Computed substitutions in a three-helix minibinder against a PABS domain-containing protein

The target was a PABS domain-containing protein from the parasitic nematode Anisakis simplex. The site posed a mixed chemical problem. Strands rich in isoleucine, valine and alanine offered a greasy surface, and a cluster of aromatic side chains lay to one side, yet acidic residues were scattered among them. A binder therefore had to bury hydrophobic area without leaving charges unanswered. Every structure and every effect on binding reported here was computed by a structure prediction model; none was measured in a laboratory.

Target sequence: MDITVAERDPVVKDIAKKWFGVKENNRYRIFIKDGVTVLKERMQQNQNFDVVILDSCYFGYEDAICCPTKPYLDESNIRLIRDTLSPNGIMAANMYALRDHDESFKTVINAYKNVFETCLVLDVMLEANKILVCYKRKIEHEDKEKEKIDKAIENIKVQFSLDFWDKY

Starting minibinder sequence: HDDDIRLLPRMARRLKARLFSGDGTREGIAARLVAAQERAQRAVDYVEERSPDDPEVQRALRQFRANFRALQLLILIMLAHFN

In silico complex, binder last:
């Protein structure tokens, strides 16, 4: 896999290099930039991603929605995510709220559905988080797609003997 | 307890750094997920032993667990997409 990481906190990159021996190469890069800036630069280079993972959170308590952060609720930035994806690419995002959970998740889901053809919502077992998975193409049978994702995850857990906290 | 509350965000940053250290092979990412869970569990255990009844610490622990499980699931979805 070819991995690009956008990290705003330079301490995280320094920890990775200093304590874990991370070496950047043609298949692995860490940028100290906000993710919107990285996406804009990739668009200018006419390069795309097969998967975008959005795990941008702020826990200051001022906002009901902690994940994703406000920039990723802006329609122009959501369009930027969509436009950097390959035709069969997906975006997967962590959603987490401190309060008004149903309204907060609906706000995020609606913002993304206004841009993407299809978005699915997955539960995180025993937790208040939800995962949003969005596609550039229409998904005819959303329940079957969720089952396909669940089965593929289970196959990966078996293949690599993964035993995570409780389930999922 | 301020020190315990600050430990969890610091550990979360270290776990993210660990997950992205090394090659991008499916096997490499899977191995780092296992190691990250073991480290996450040790951090949770350490904080719970020191401050078992502090409501702010317990809320920070729940937040840490929830977002770590979400990160695990995000990475599994990525791996599933690439078969």
């Amino acid at each position: 896999m070819d991995i690009t990481v956008a990290e705003r906190d330079p301490v995280v990159k320094d920890i990775a290099k200093k304590w874990f021996g991370v070496k950047e190469n043609n298949r692995y890069r860490i940028f100290i930039k906000d993710g919107v800036t990285v996406l804009k630069e990739r668009m200018q280079q006419n390069q795309n991603f097969d998967v975008v993972i959005l795990d941008s959170c702020y826990f200051g308590y001022e906002d009901a929605i902690c994940c994703p952060t406000k920039p990723y609720l802006d329609e122009s930035n959501i369009r930027l995510i969509r436009d950097t994806l390959s035709p069969n690419g997906i975006m997967a995002a962590n959603m987490y709220a401190l309060r008004d959970h149903d309204e907060s998740f609906k706000t995020v889901i609606n913002a993304y559905k206004n841009v993407f053809e299809t978005c699915l919502v997955l539960d995180v077992m025993l937790e208040a988080n939800k995962i949003l998975v969005c596609y550039k193409r229409k998904i005819e049978h959303e329940d079957k797609e969720k089952e396909k994702i669940d089965k593929a995850i289970e196959n990966i857990k078996v293949q690599f003997s993964l035993d995570f906290w409780d389930k999922y | 307890h301020d020190d315990d509350i600050r430990l969890l965000p610091r550990m979360a940053r270290r776990l993210k750094a660990r997950l992205f250290s090394g090659d991008g092979t499916r096997e490499g990412i899977a191995a780092r997920l296992v190691a990250a869970q073991e480290r996450a569990q040790r951090a949770v255990d350490y904080v719970e032993e020191r401050s078992p009844d502090d409501p702010e610490v317990q809320r920070a622990l729940r937040q840490f667990r929830a977002n770590f499980r979400a990160l695990q699931l995000l990475i599994l979805i990525m791996l599933a997409h690439f078969n």

In the starting model, helix 3 of the binder ran across the target's strands, helix 2 faced target Phe160, Phe164 and Trp165, and helix 1 brought basic residues near target Asp9 and Asp55. This design served as the first reference. Each mutant was compared with the reference of the moment and replaced it only if it was predicted to bind better.

Mutant 1. The substitutions were Ile29→Asn and Arg39→Val in helix 2 and Phe82→Met near the end of helix 3. This mutant was much less likely to bind, by the model, and the reference was retained. Phe82 had covered target Met1, Asp50 and Val51; Met82 kept only Met1 and Val51. Asn29 touched target Met1 only weakly, where Ile29 had rested firmly, and residue 39 was peripheral in both forms. A polar amide probably suited the greasy Met1 contact poorly, though the three effects cannot be separated.

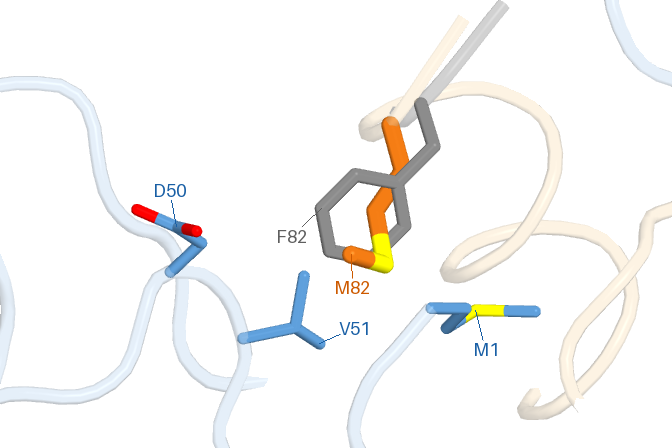
Close-up of Phe82→Met, with the old side chain gray, the new one orange, and target Met1, Asp50 and Val51 blue. The close-ups each come from a single predicted structure, whose polar contacts are dashed; some don't hold up in repeat predictions, and the text doesn't count them.

Mutant 2. Ala30→Leu in helix 2 was combined with Leu74→Tyr and Phe82→Arg in helix 3. The modelled interaction became much weaker, so the reference stood. Leu74 had lain across target Ile53, Asp55, Ala92, Ala93, Asn94 and Ile131; Tyr74 kept only Ile53 and Asp55, adding a hydrogen bond to Asp55. Arg82 formed a salt bridge with target Asp50 but gave up Met1, while Leu30 gained Ile156 beside Phe160. The new polar contacts may not have repaid the lost hydrophobic cover.

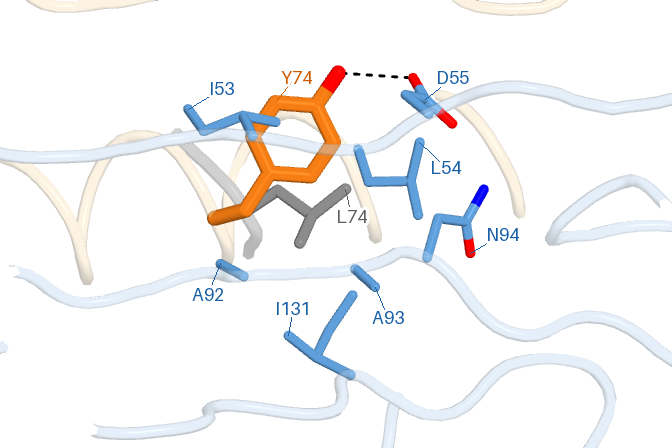
Close-up of Leu74→Tyr, with target Ile53, Leu54, Asp55, Ala92, Ala93, Asn94 and Ile131.

Mutant 3. Here Gly24→Ala, in the loop between helices 1 and 2, accompanied Arg62→Gln in helix 3. The mutant was less likely to bind, by the model, and was not carried forward. Ala24 in fact contacted target Met1 and Ile3 more closely than Gly24 had, with a backbone-to-backbone hydrogen bond to Met1. Residue 62 stayed at the margin, near target Glu127, in both forms. These contacts do not explain the loss.

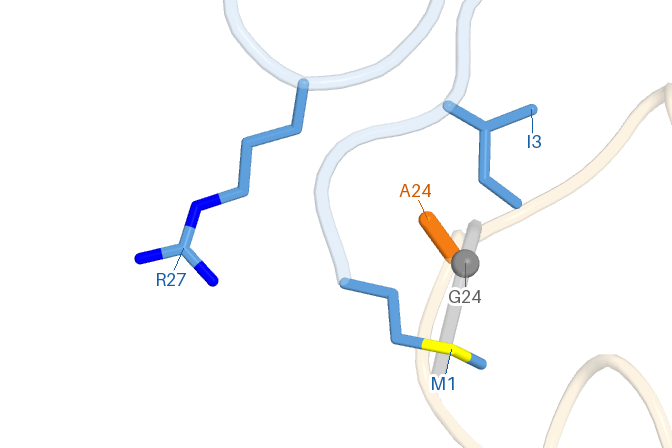
Close-up of Gly24→Ala, with target Met1, Ile3 and Arg27.

Mutant 4. Arg13→Met in helix 1 was tested with Glu27→Met and Arg39→Ile in helix 2. By the model, binding was again less likely, and the reference did not change. Arg13 had paired its charge with target Asp9 while lying against Val12; Met13 kept only the Val12 contact. Met27 still met target Phe160, as Glu27 had, and Ile39 lost the slight contact Arg39 made with target Phe20. The unpaired Asp9 is a plausible cause, but not an isolated one.

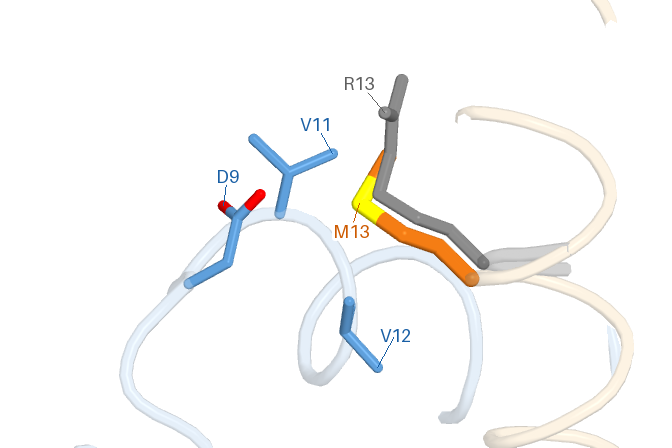
Close-up of Arg13→Met, with target Asp9, Val11 and Val12.

Mutant 5. The set comprised Arg26→Ala and Ala40→Val in helix 2 and Phe82→Asn in helix 3. The modelled interaction weakened, leaving the reference in place. Asn82 retained target Met1 but lost Asp50 and Val51. Val40 no longer held the contact with target Trp165 that Ala40 had made, and neighboring Gln37 lost its own contacts there, including hydrogen bonds to the backbone of Asp163 and Trp165. Ala26 still reached Phe160. Replacing a large aromatic ring with a small polar side chain at position 82 probably uncovered hydrophobic surface.

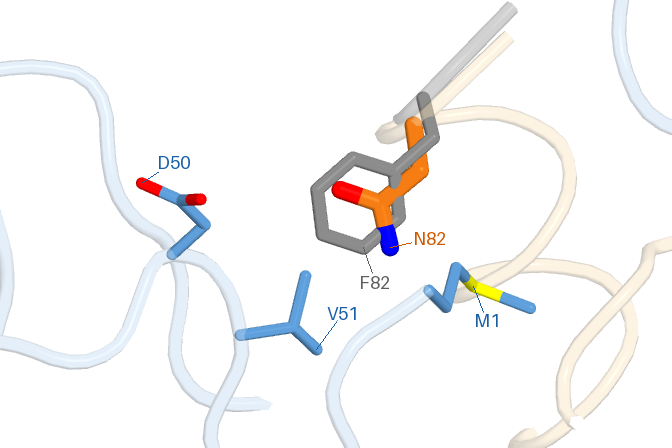
Close-up of Phe82→Asn, with target Met1, Asp50 and Val51.

Mutant 6. Gln63→Ile and Leu74→Met were made together in helix 3. This mutant was more likely to bind, by the model, and became the new reference. Ile63 touched the same target residues as Gln63, Phe59 and Tyr96, and Met74 preserved the whole hydrophobic footprint of Leu74. Elsewhere, Lys16 gained a salt bridge with target Glu7, while Ile29 left Met1. A nonpolar side chain between two aromatic rings is a reasonable fit at position 63, but the pair was not tested apart.

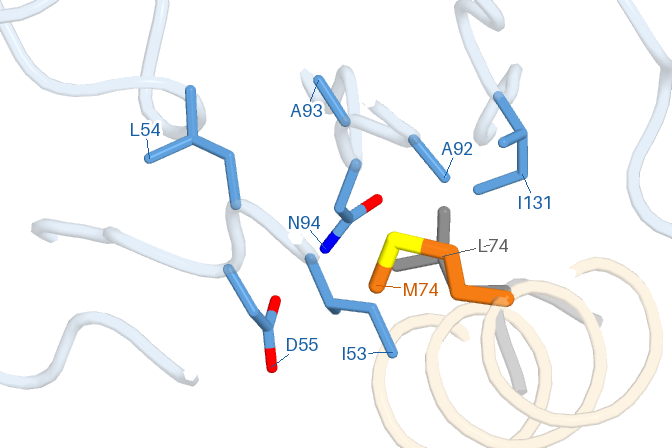
Close-up of Leu74→Met, with target Ile53, Leu54, Asp55, Ala92, Ala93, Asn94 and Ile131.

Mutant 7. Gly24→Ala in the loop was joined by Glu27→Asp and Ala40→Met in helix 2. Predicted binding became much less likely, and the reference was kept. The whole binder shifted on the target. Ala24 rested on target Ile3 and Asp27 still met Phe160, but Met40 lost the Trp165 contact of Ala40. Gln37 and Gln41 also let go of Trp165, and Lys16 lost its salt bridge with Glu7. The longer Met40 may have been too bulky beside Trp165.

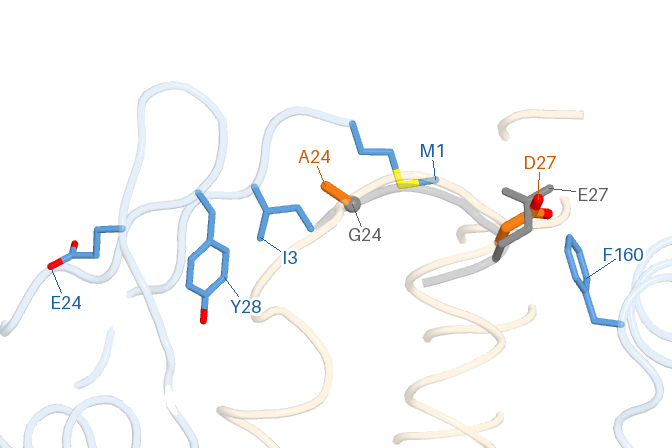
Close-up of Gly24→Ala and Glu27→Asp, with target Met1, Ile3, Glu24, Tyr28 and Phe160.

Mutant 8. Two neighbors in helix 3 were changed, Leu76→Ile and Ile77→Tyr. The modelled interaction was much weaker, and the reference remained. Ile76 kept target Ile153 and Phe164 and added Ile156 and Leu162. Tyr77 exchanged target Leu122 for Ile90 and Ile149, kept Val133, and hydrogen-bonded to Tyr135. Meanwhile His81 lost target Val51 and its hydrogen bond to the backbone of Asn88. The larger Tyr77 may have disturbed its surroundings, since the direct contacts alone would not suggest so large a loss.

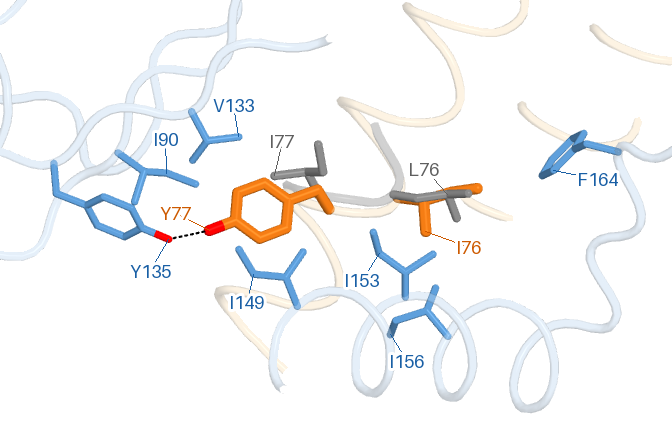
Close-up of Ile77→Tyr and Leu76→Ile, with target Ile90, Val133, Tyr135, Ile149, Ile153, Ile156 and Phe164.

Mutant 9. Arg65→Lys and Ile75→Tyr were introduced in helix 3. It was less likely to bind, by the model, and the reference was unchanged. Lys65 met target Trp165 as Arg65 had, and Tyr75 touched Ile53 more fully than Ile75. The backbone of Phe20 even gained a hydrogen bond to target Tyr28. Nothing in these contacts accounts for the result.

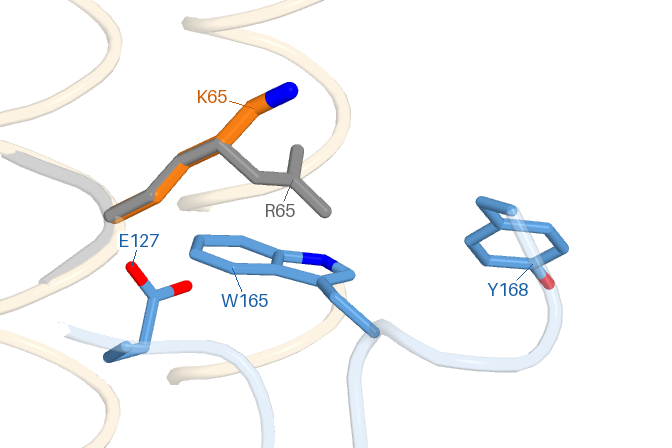
Close-up of Arg65→Lys, with target Glu127, Trp165 and Tyr168.

Mutant 10. Phe20→Leu, at the end of helix 1, was paired with Ala66→Asp in helix 3. The modelled interaction became weaker, and neither substitution was carried forward. Phe20 had filled a patch formed by target Ile3, Val5, Ile30 and Ile53; Leu20 held only Val5, with a backbone hydrogen bond to Tyr28. Asp66 moved from target Glu127 to Leu126, and Arg69 lost its packing against Glu127. The smaller Leu20 probably left hydrophobic surface exposed, although Asp66 may also have contributed.

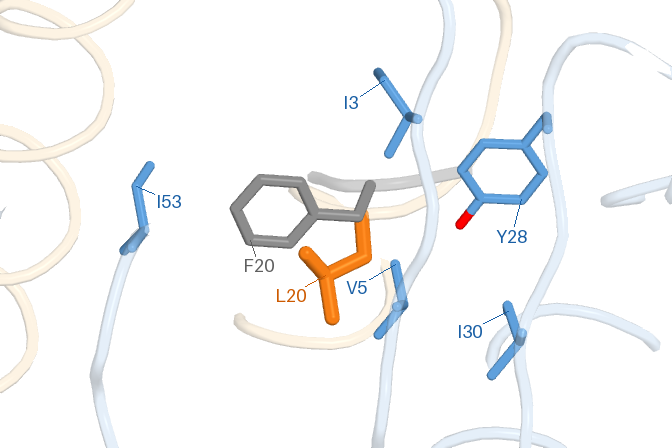
Close-up of Phe20→Leu, with target Ile3, Val5, Tyr28, Ile30 and Ile53.

Mutant 11. Ser21→Thr, in the loop after helix 1, was combined with Phe64→Leu and Gln72→Glu in helix 3. By the model, this mutant was much less likely to bind, and the reference held. The binder moved as a whole, and Lys16 lost its salt bridges with target Glu7 and Asp55. Leu64 no longer reached Trp165, which Phe64 had covered, and Glu72 left Phe164 for a marginal contact with Trp165. Residue 21 had no lasting contact in either form. Loss of an aromatic partner for Trp165 is one likely factor.

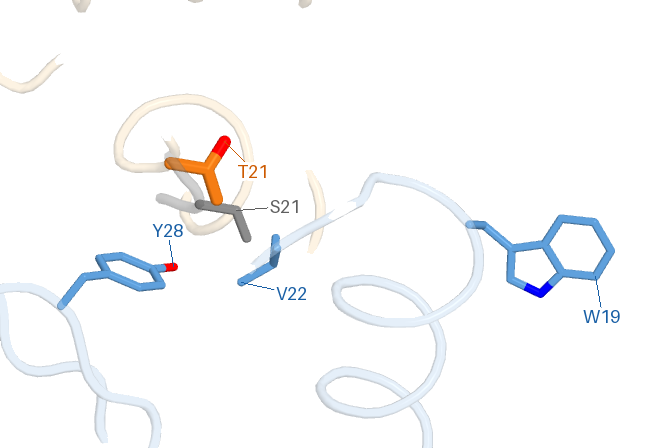
Close-up of Ser21→Thr, with target Trp19, Val22 and Tyr28.

Mutant 12. Ala66→Gly and Leu73→Lys in helix 3 were made with Asn83→Ser at the chain's end. The mutant was more likely to bind, by the model, and replaced the reference. Leu73 had rested on target Val124 and Ile131. Lys73 kept Ile131, added Leu122 and Ile153, formed a salt bridge with Asp150 and hydrogen-bonded to the backbone of Asp123. Gly66 loosened the contact with Glu127, and residue 83 stayed marginal. The charge pairing at Asp150 probably helped, but no mutant isolated it.

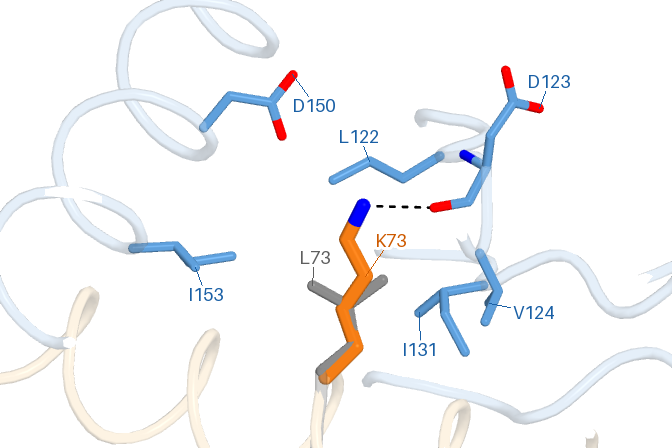
Close-up of Leu73→Lys, with target Leu122, Asp123, Val124, Ile131, Asp150 and Ile153.

Mutant 13. Lys16→Arg in helix 1 was combined with Gln37→Arg and Val44→Leu in helix 2. The modelled interaction weakened greatly, and the reference was kept. Arg16 preserved the salt bridge with target Asp55. Arg37, however, stayed on Phe164 but lost Trp165, and Leu44 lost the Trp165 contact made by Val44. Weaker cover of this aromatic residue may have contributed.

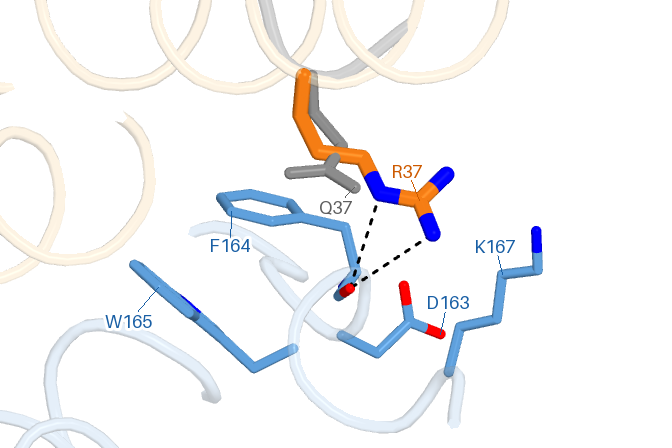
Close-up of Gln37→Arg, with target Asp163, Phe164, Trp165 and Lys167.

Mutant 14. Three helix 2 substitutions were combined: Gln37→Arg, Val44→Leu and Glu48→Asn. Binding was less likely, by the model, so the reference persisted. This time Arg37 held both target Phe164 and Trp165 and hydrogen-bonded to the backbone of Phe164. Leu44 again lost Trp165, while residue 48 lay clear of the target in both forms. The missing contact at position 44 is the likelier clue, though not proof.

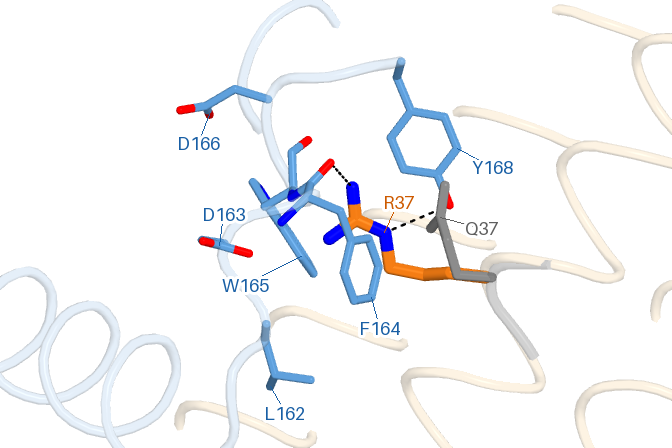
Close-up of Gln37→Arg, with target Leu162, Asp163, Phe164, Trp165, Asp166 and Tyr168.

Mutant 15. Glu27→Pro and Val44→Leu were introduced in helix 2. The modelled interaction was weaker, and the reference was not replaced. Pro27 still touched target Phe160, but adjacent Arg26 lost both its contact with Phe160 and its hydrogen bond to Gln159. Leu44 once more failed to hold Trp165. Proline's restricted backbone may have disturbed Arg26, but the two substitutions cannot be judged separately.

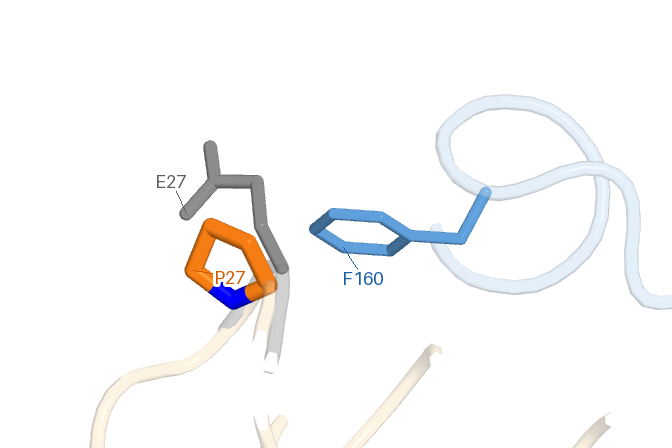
Close-up of Glu27→Pro, with target Phe160.

The best design overall was therefore mutant 12, which combined Gln63→Ile, Leu74→Met, Ala66→Gly, Leu73→Lys and Asn83→Ser. It was much more likely to bind than the starting design, by the model.

Final minibinder sequence: HDDDIRLLPRMARRLKARLFSGDGTREGIAARLVAAQERAQRAVDYVEERSPDDPEVQRALRIFRGNFRALQKMILIMLAHFS

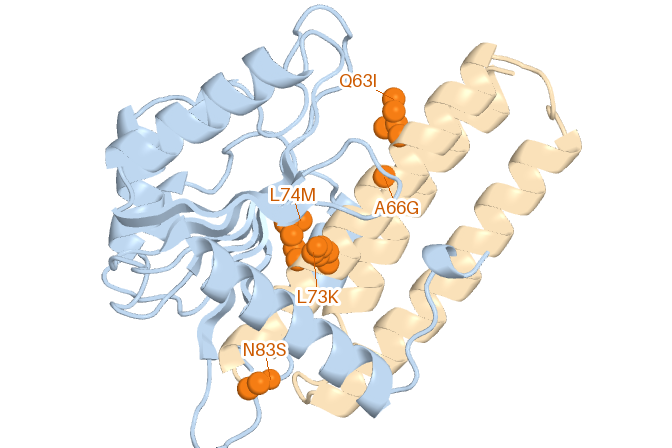
The whole final complex, with the target pale blue, the binder pale orange, and the side chains that differ from the start shown as orange spheres.

Taken together, the predictions favor a binder that matches each part of this site differently. Over the target's strands, position 74 wants a flexible hydrophobic side chain, Met or Leu, and position 63 accepts Ile between Phe59 and Tyr96. Phe is favored at positions 20 and 82, because every smaller or polar replacement tried there appeared in a weaker mutant. Basic residues suit the acidic spots: Arg13 for Asp9, Lys16 for Asp55 and, most usefully, Lys73 for Asp150, where the long side chain can also cover nearby hydrophobic residues. Around Trp165, the predictions favor Phe64, Gln37 and compact residues at positions 40 and 44; Val or Met at 40 and Leu at 44 all lost that contact. The substitutions to avoid are Tyr at 74 or 77, polar residues facing Met1, and an added acid near Glu127. These lessons remain provisional, because no substitution was tested alone and some losses, notably those with Ala24 or Lys65, had no visible cause in the contacts.